# Mutating a minibinder against ribosomal protein bS20

The target is small ribosomal subunit protein bS20 from Thermodesulfobacteriota.

Target sequence: MPQHKSAEKELRQSERRRLRNRTFKSRVKTEIKKFLSLLENNDLDAAERQLRVAQSLLQKGVSKGIFHKNKAGNKISELFSKLNQAKIKTSVQTVAEA

Starting binder: HSELEELKIKLKKKILAEIPAGIAKISKKIKKLIKLIMEAIKNGASDKLLNKISTAASDIKDDIDDLADDFKELAA

Predicted structure:
């Protein structure tokens, strides 16, 4: 029997994918929570860096087939909207007209 | 038993053994969600508190979806 596409190998690969996907989803949730915490503390520079980390992971998850493209896109857009609102609020309060 | 059938049984046993821990994890998260809701009732629902509630609820939903996937695998 060819071993490369055997039903046995597929079962083992499927179990590895199940575990990988759950670990990856947990990582993404952790990084999003860090971003939200940084926004609460008004640390906008760190929040933007953290948003880029979360965005990269969400996009990687789509490439790996872990997330649906639309669901990941909606989440990324939501996070950017929260950052942009925080930036607008700070800009109105602190920026002098140049 | 063929090697394939033995592997199927082994993987299903592994998944079945994980289910009690998965249920306990969900139960713990539900208890935390209830605490957040009770805080909102007692002290009012700020935007920060509502975001925590929404995040906690979404996290529970994801764990339930994972549990449901495990039951589908056991039934296959």
């Amino acid at each position: 029997m060819p071993q490369h596409k055997s039903a046995e190998k597929e079962l083992r690969q499927s179990e590895r994918r199940r575990l990988r996907n759950r670990t990856f989803k947990s990582r993404v949730k952790t990084e999003i929570k860090k971003f939200l915490s940084l926004l609460e503390n008004n640390d906008l520079d760190a929040a933007e860096r953290q948003l880029r980390v979360a965005q990269s992971l969400l996009q990687k998850g789509v490439s790996k087939g872990i997330f649906h493209k639309n669901k990941a896109g909606n989440k990324i857009s939501e996070l950017f909207s929260k950052l942009n609102q925080a930036k607008i609020k700070t800009s109105v309060q602190t920026v002098a007209e140049a | 038993h063929s090697e394939l059938e033995e592997l199927k049984i082994k993987l299903k046993k592994k998944i079945l053994a994980e289910i009690p821990a998965g249920i306990a994890k969900i139960s713990k998260k539900i208890k935390k969600l209830i605490k957040l809701i009770m805080e909102a009732i007692k002290n009012g629902a700020s935007d920060k508190l509502l975001n925590k509630i929404s995040t906690a609820a979404s996290d529970i939903k994801d764990d339930i979806d994972d549990l449901a996937d495990d039951f589908k695998e056991l039934a296959a």

All structures and outcomes here are computed rather than measured, so real binding may differ.

## K52Y and D66Y

What happens when tyrosines replace K52 and D66 on the binder's second helix?

Predicted binding is greatly reduced, and the starting design remains the incumbent, the best so far. K52 has no stable partner, but D66 lies against target R22, forms a backbone hydrogen bond with it, and makes salt bridges to target R22 and K25. The variant cannot be placed reliably on the target. Losing an acid beside these basic residues is a plausible cause, though the mutations are not tested separately.

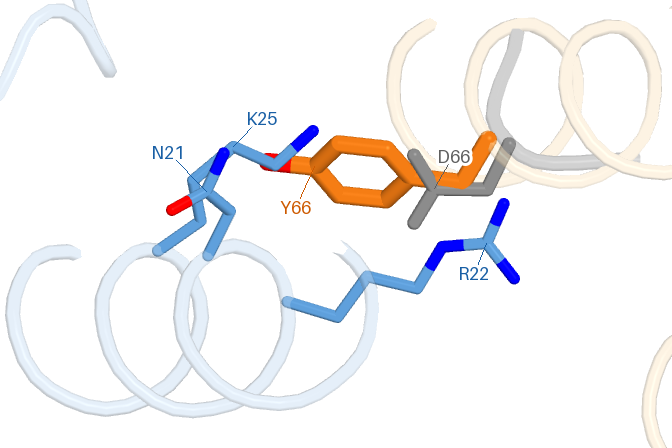
D66Y, with the variant overlaid on the earlier pose, shows the old side chain in gray, the new in orange, and target N21, R22 and K25 in blue. These views use one predicted model apiece and draw its polar contacts as dashes; only those that persist from model to model count as bonds in the text.

## E18Q

Does it matter if E18, on the binder's first helix, becomes glutamine?

Predicted binding is essentially unchanged, and the incumbent stays. The glutamate forms a salt bridge with target R18 but also sits near the negative charge of target E15. Neutral glutamine hydrogen-bonds to R18 instead. Giving up an attraction and a repulsion together may leave the balance about even.

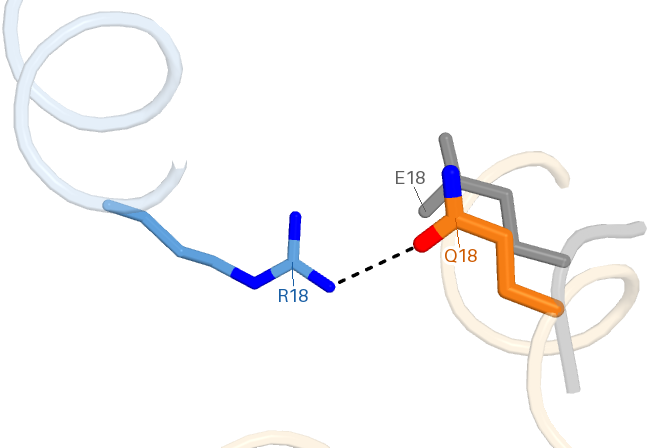
Binder mutation E18Q is shown beside target R18.

## K52R

How does arginine compare with lysine at binder position 52?

The modelled interface improves, and K52R is carried forward. Where lysine finds no lasting contact, arginine makes a salt bridge with target E40. The charge is the same, so the gain probably comes from arginine's longer reach and its flat guanidinium group, which pairs well with a carboxylate.

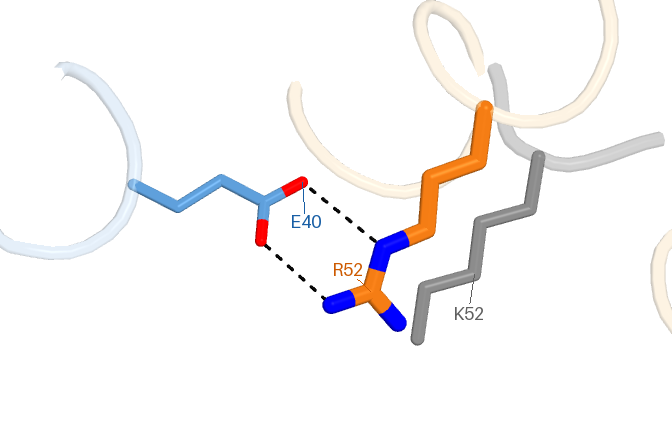
Binder mutation K52R is shown with target E40.

## I15V

What follows from shortening I15 to valine on the binder's first helix?

Predicted binding is reduced, so isoleucine stays. It rests against target R18, whose long side chain offers a nonpolar stretch below its charged tip. Valine, one carbon smaller, hardly reaches it. Binder E18 gains a salt bridge to target R22, but this apparently does not make up for the lost packing.

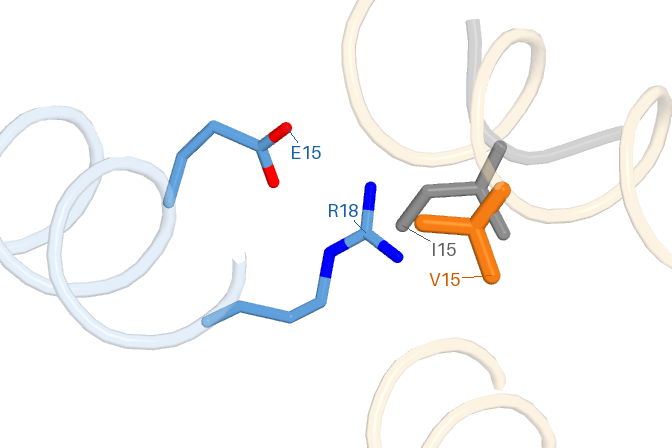
Binder mutation I15V appears with target E15 and R18.

## E18Q and N51F

What if E18Q is combined with N51F on the binder's second helix?

Predicted binding is improved, and both mutations enter the incumbent. Q18 again replaces the salt bridge to target R18 with a hydrogen bond. Position 51 gives up a hydrogen bond to target K82, and its new ring settles against target L36 and L39. Since E18Q alone makes little difference in the earlier trial, covering these leucines is the likelier source of the gain.

Contacts shift elsewhere too. Binder S54 and S58 gain hydrogen bonds to target K82 and K75, respectively. Binder D59 loses its salt bridges to target K29 and K33, while target K29 loses its packing with binder D62 and comes near the like charge of binder K25.

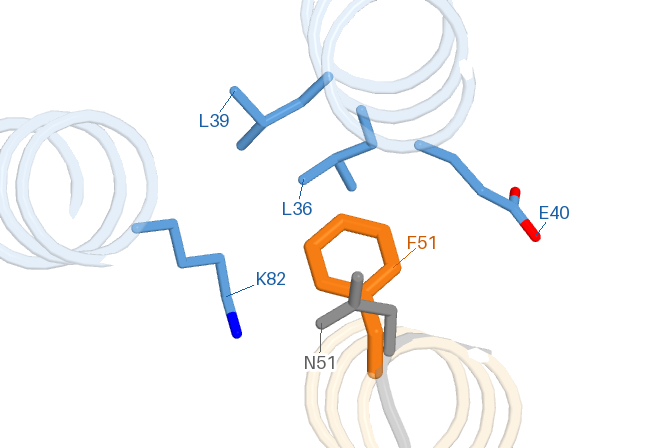
N51F is shown with target L36, L39, E40 and K82, with the old binder overlaid on the new pose.

## D65W and D69W

How does the binder fare with tryptophans in place of D65 and D69 on its second helix?

The modelled interface deteriorates sharply, and both aspartates stay. W65 leans on target K71, which D65 only grazes. However, D69 has a salt bridge to target K25, and W69 scarcely meets that lysine. Binder D70 also loses its bridge to target R22, while binder E73 gains one to target R18. This basic surface seems to prefer acids to large rings, though either mutation could be responsible.

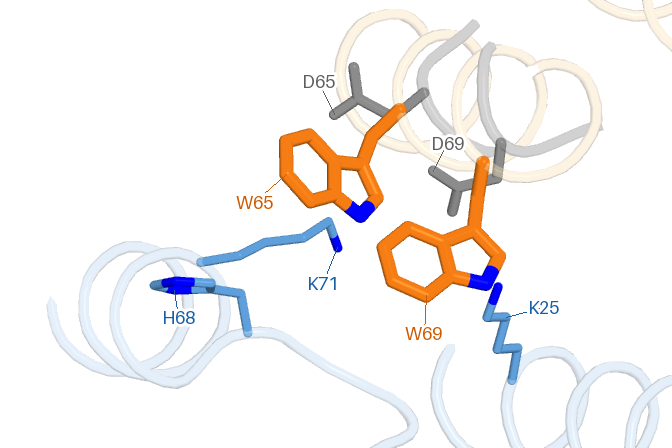
Binder mutations D65W and D69W appear with target K25, H68 and K71.

## H1Y and L7F

What do H1Y, in the binder's opening loop, and L7F, on its first helix, do together?

They greatly reduce predicted binding, and neither is kept. H1 has a backbone hydrogen bond to target H4, whereas Y1 has no consistent contact. L7 fits against target E8, L11 and R12, while F7 lies against target E10 and L11. Binder K8 comes off target L11, and binder E73 trades packing on target R18 for a salt bridge. The ring may disturb how the helix sits, but the loop change could also contribute.

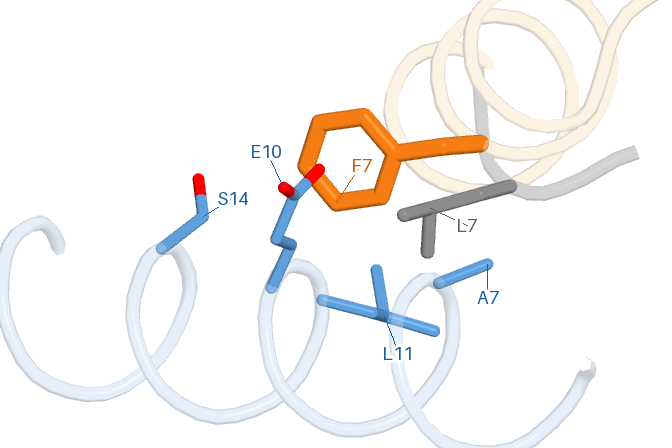
L7F is shown with target A7, E10, L11 and S14, with the old binder superimposed on the new pose.

## E3Q and E73D

What comes of pairing E3Q on the binder's first helix with E73D on its second?

The modelled interface improves, making this the new incumbent. E3 hydrogen-bonds to target H4 but lies close to the like charge of target E8, and Q3 has no regular partner. At position 73, both acids rest against target R18. Relief of the repulsion is a reasonable explanation, although neither mutation can be credited on its own.

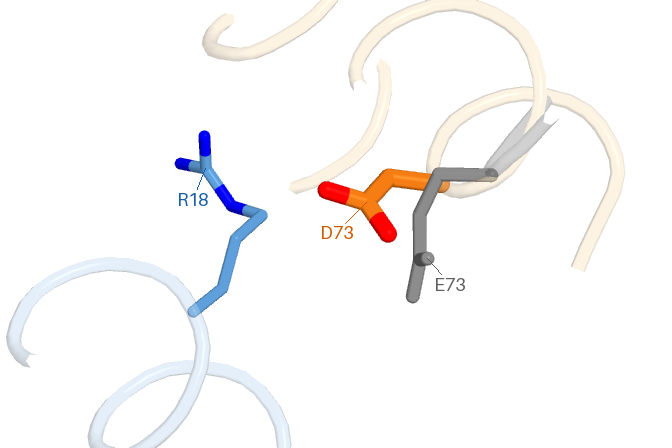
Binder mutation E73D is drawn next to target R18.

## L7Y

What does a tyrosine do in place of binder L7?

Predicted binding is reduced, and the incumbent keeps leucine. Tyrosine still lies against target L11 and R12 and adds a hydrogen bond to target E15, but loses the packing on target E8. Binder D73 also gains a salt bridge to target R18. Leucine's fit appears to be worth more than these added polar contacts.

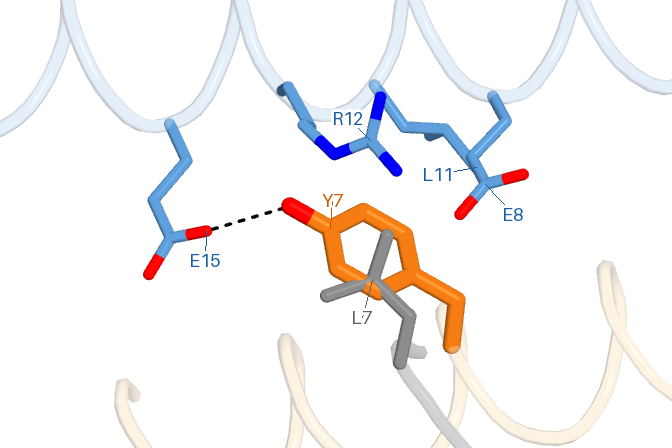
Binder mutation L7Y appears among target E8, L11, R12 and E15.

## Q3S and L11R

How do Q3S and L11R, both on the binder's first helix, affect the design?

They leave predicted binding about unchanged and are not adopted. S3 forms a hydrogen bond to target E8 that Q3 lacks. Binder L11 nestles against target L11 and E15, whereas arginine makes a salt bridge to E15 and approaches the positive target R18. Binder K8 also loses contact with target L11. The new attractions may be offset by repulsion and poorer packing.

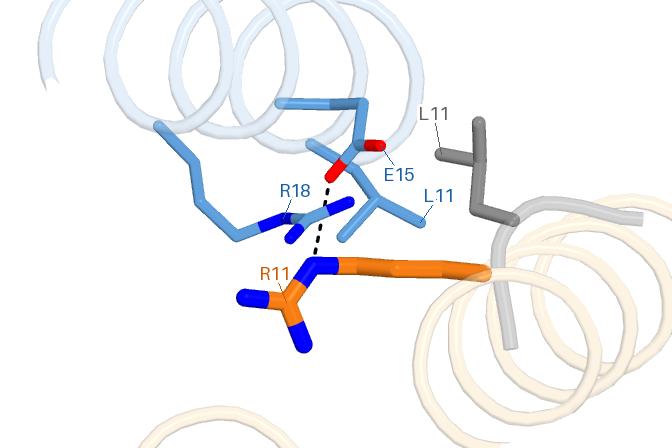
Binder mutation L11R is shown with target L11, E15 and R18.

## D62Y

What is the effect of turning D62, on the binder's second helix, into tyrosine?

The modelled interface deteriorates severely, so D62 stays. In the incumbent it forms a salt bridge with target K75. Tyrosine can lie along that lysine but cannot balance its charge. With no other mutation involved, this suggests that the charge pair matters a great deal, though the ring's bulk may add to the cost.

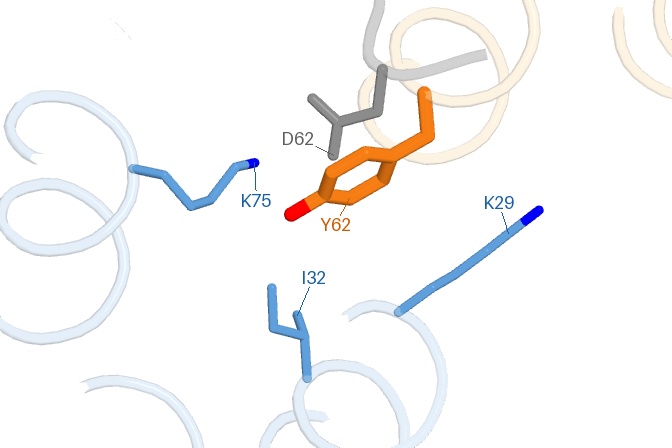
Binder mutation D62Y appears with target K29, I32 and K75.

## K8D and K48N

What happens with K8D on the binder's first helix and K48N on its second?

Predicted binding is much reduced, and both lysines are retained. K8 lies against target L11 and K48 against target E40. The shorter D8 only brushes its partner, and N48 has no steady one. Binder I15 also comes away from target R18.

Elsewhere, binder D59 gains packing and a salt bridge with target K29. Binder K25 moves away from that lysine, while binder K29 approaches it and leaves target K33. The replaced lysines may matter for their length, but their separate shares are unknown.

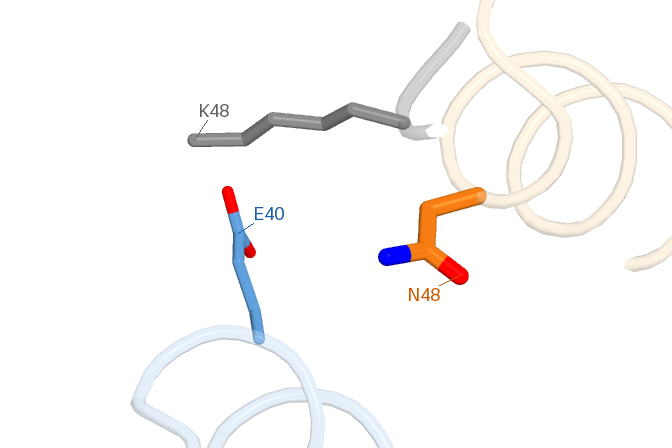
Binder mutation K48N is drawn beside target E40.

## L4S and D66T

How does the binder respond to small hydroxyl side chains at L4, on the first helix, and D66, on the second?

With L4S and D66T, the modelled interface deteriorates and the incumbent stands. L4 sits against target A7 and E8, while serine only skims target H4, A7 and L11. D66 now pairs with target K29 in a salt bridge, and threonine hardly touches target R22 or K29. Lost packing, lost charge or both could explain the result.

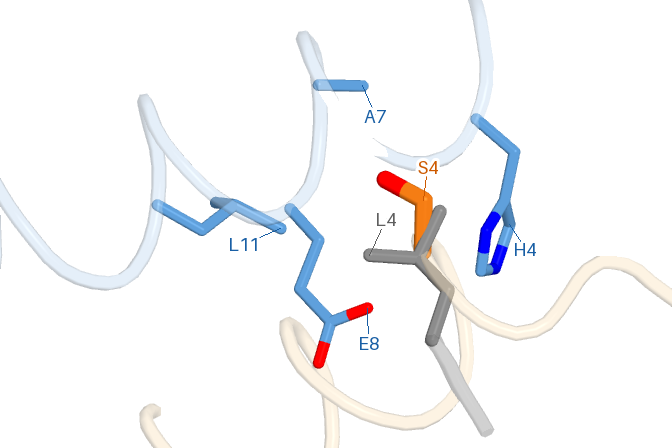
Binder mutation L4S appears with target H4, A7, E8 and L11.

## H1P and T55V

What about H1P in the binder's opening loop, together with T55V on its second helix?

Predicted binding is effectively unchanged, and neither is carried forward. H1 only grazes target H4 at this stage, and proline makes no lasting contact. T55 touches target L36 and K82, while valine keeps just L36, and binder F51 adds packing on target E40. Valine's similarity in shape to threonine may explain why the swap is tolerated.

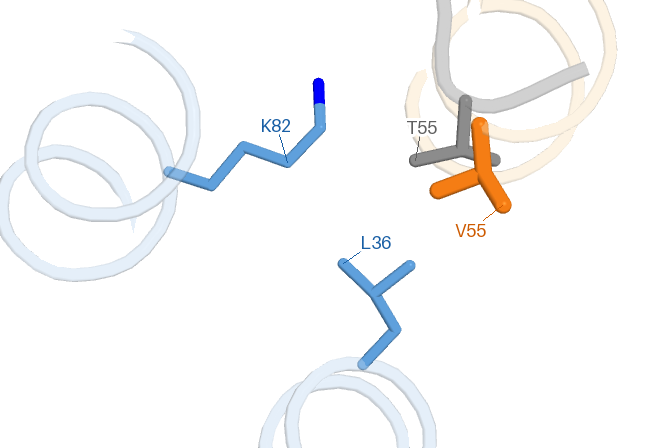
Binder mutation T55V is shown with target L36 and K82.

## L11R

What does the binder's L11R mutation do without Q3S?

Again predicted binding is about unchanged, and leucine stays. Arginine keeps the packing on target L11 and turns the contact with target E15 into a salt bridge, but sits near the like charge of target R18. Binder L7 and K8 lose their packing on target L11, while binder F51 gains contact with target E40. These changes seem to cancel.

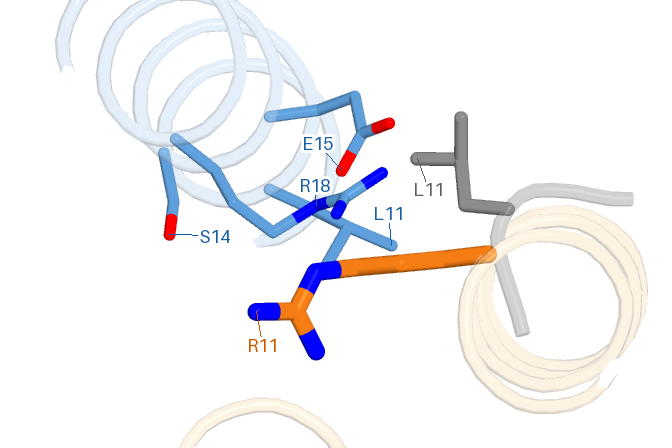
Binder mutation L11R appears among target L11, S14, E15 and R18.

## L7W and S58E

What results from L7W on the binder's first helix and S58E on its second?

Predicted binding is sharply reduced, and both are discarded. In the incumbent, L7 fits against target E8, L11 and R12, and S58 hydrogen-bonds to target K75 and E78. The variant has no dependable bound arrangement, so its contacts cannot explain the result. Tryptophan may be too bulky, and glutamate may be repelled by target E78.

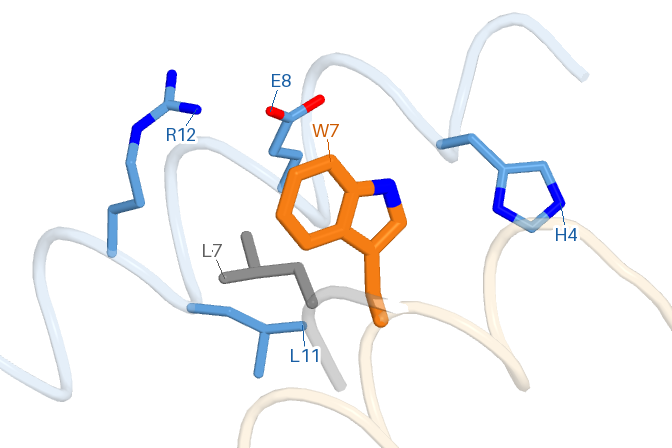
Binder mutation L7W is drawn with target H4, E8, L11 and R12.

## L11W

How does tryptophan compare with leucine at binder position 11?

The modelled interface deteriorates, so the incumbent is kept. Both side chains contact target L11 and E15, but with tryptophan, binder L7 comes off target R12 and binder K8 off target L11. New salt bridges from binder D70 and D73 to target R18 do not compensate. Since long, flexible arginine is tolerated here, the broad, rigid ring is the likely problem.

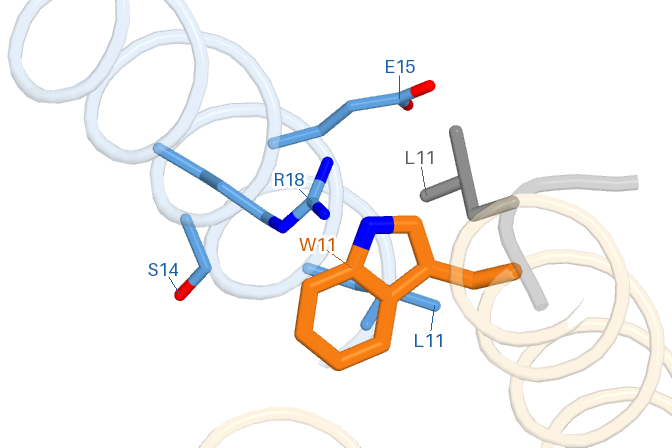
Binder mutation L11W is shown with target L11, S14, E15 and R18.

## S58Q

What changes when binder S58 becomes glutamine, a longer polar residue?

Predicted binding is greatly reduced, and serine stays. Its hydrogen bonds to target K75 and E78 give way to glancing contacts, and binder S54 loses its hydrogen bond to target K82. The helices probably lie close enough here to suit a short hydroxyl, leaving little room for a longer side chain.

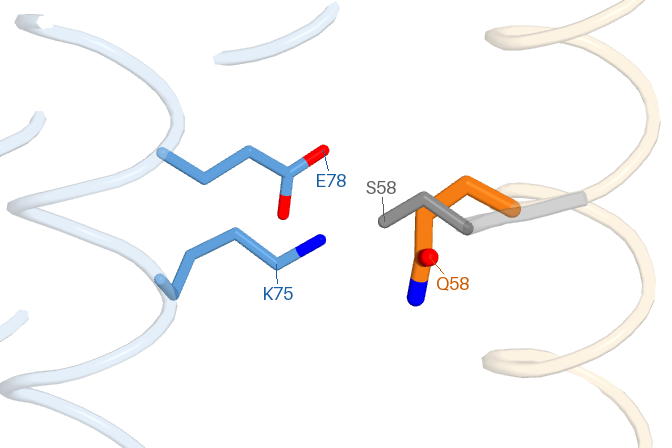
Binder mutation S58Q appears beside target K75 and E78.

## The design with E3Q, E18Q, N51F, K52R and E73D

The best design overall carries these five mutations. Its predicted binding is greatly improved over the start, and its interface is modelled with confidence.

Final binder: HSQLEELKIKLKKKILAQIPAGIAKISKKIKKLIKLIMEAIKNGASDKLLFRISTAASDIKDDIDDLADDFKDLAA

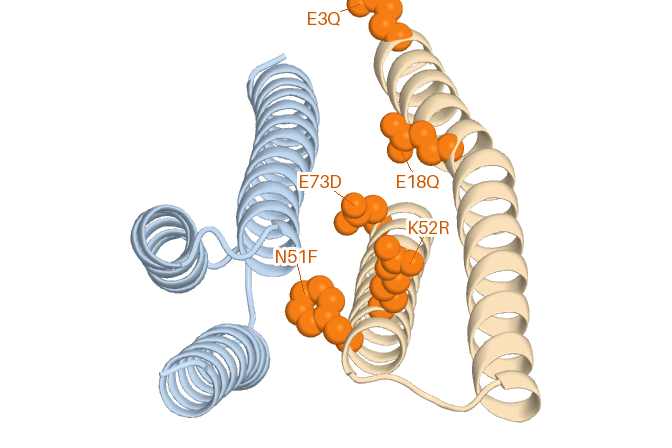
The whole final complex shows the target in pale blue and the binder in pale orange, with side chains that differ from the start as orange spheres.

So what does this target want from a binder?

On the binder's first helix, the predictions favor aliphatic side chains: leucines at 4, 7 and 11 against the target's stretch from A7 to E15, and isoleucine at 15 against target R18. Binder K8 adds packing, and K14 pairs with target E15. A neutral residue at binder position 3 may help near target E8.

On the second helix, they favor phenylalanine at 51 over target L36 and L39, arginine at 52 for target E40, and small serines at 54 and 58 for target K82, K75 and E78. Binder aspartates then meet the target's basic residues: D62 with K75, D63 and D66 with K29, D65 with K71, D69 with K25, and D70 with R22. Of these acids, only D62 is tested alone.

The predictions argue against aromatic rings at binder positions 7 and 11, a shorter side chain at 15, a longer one at 58, and removing acids that face the target's lysines and arginines. An added salt bridge or hydrogen bond does not reliably help when it costs existing packing.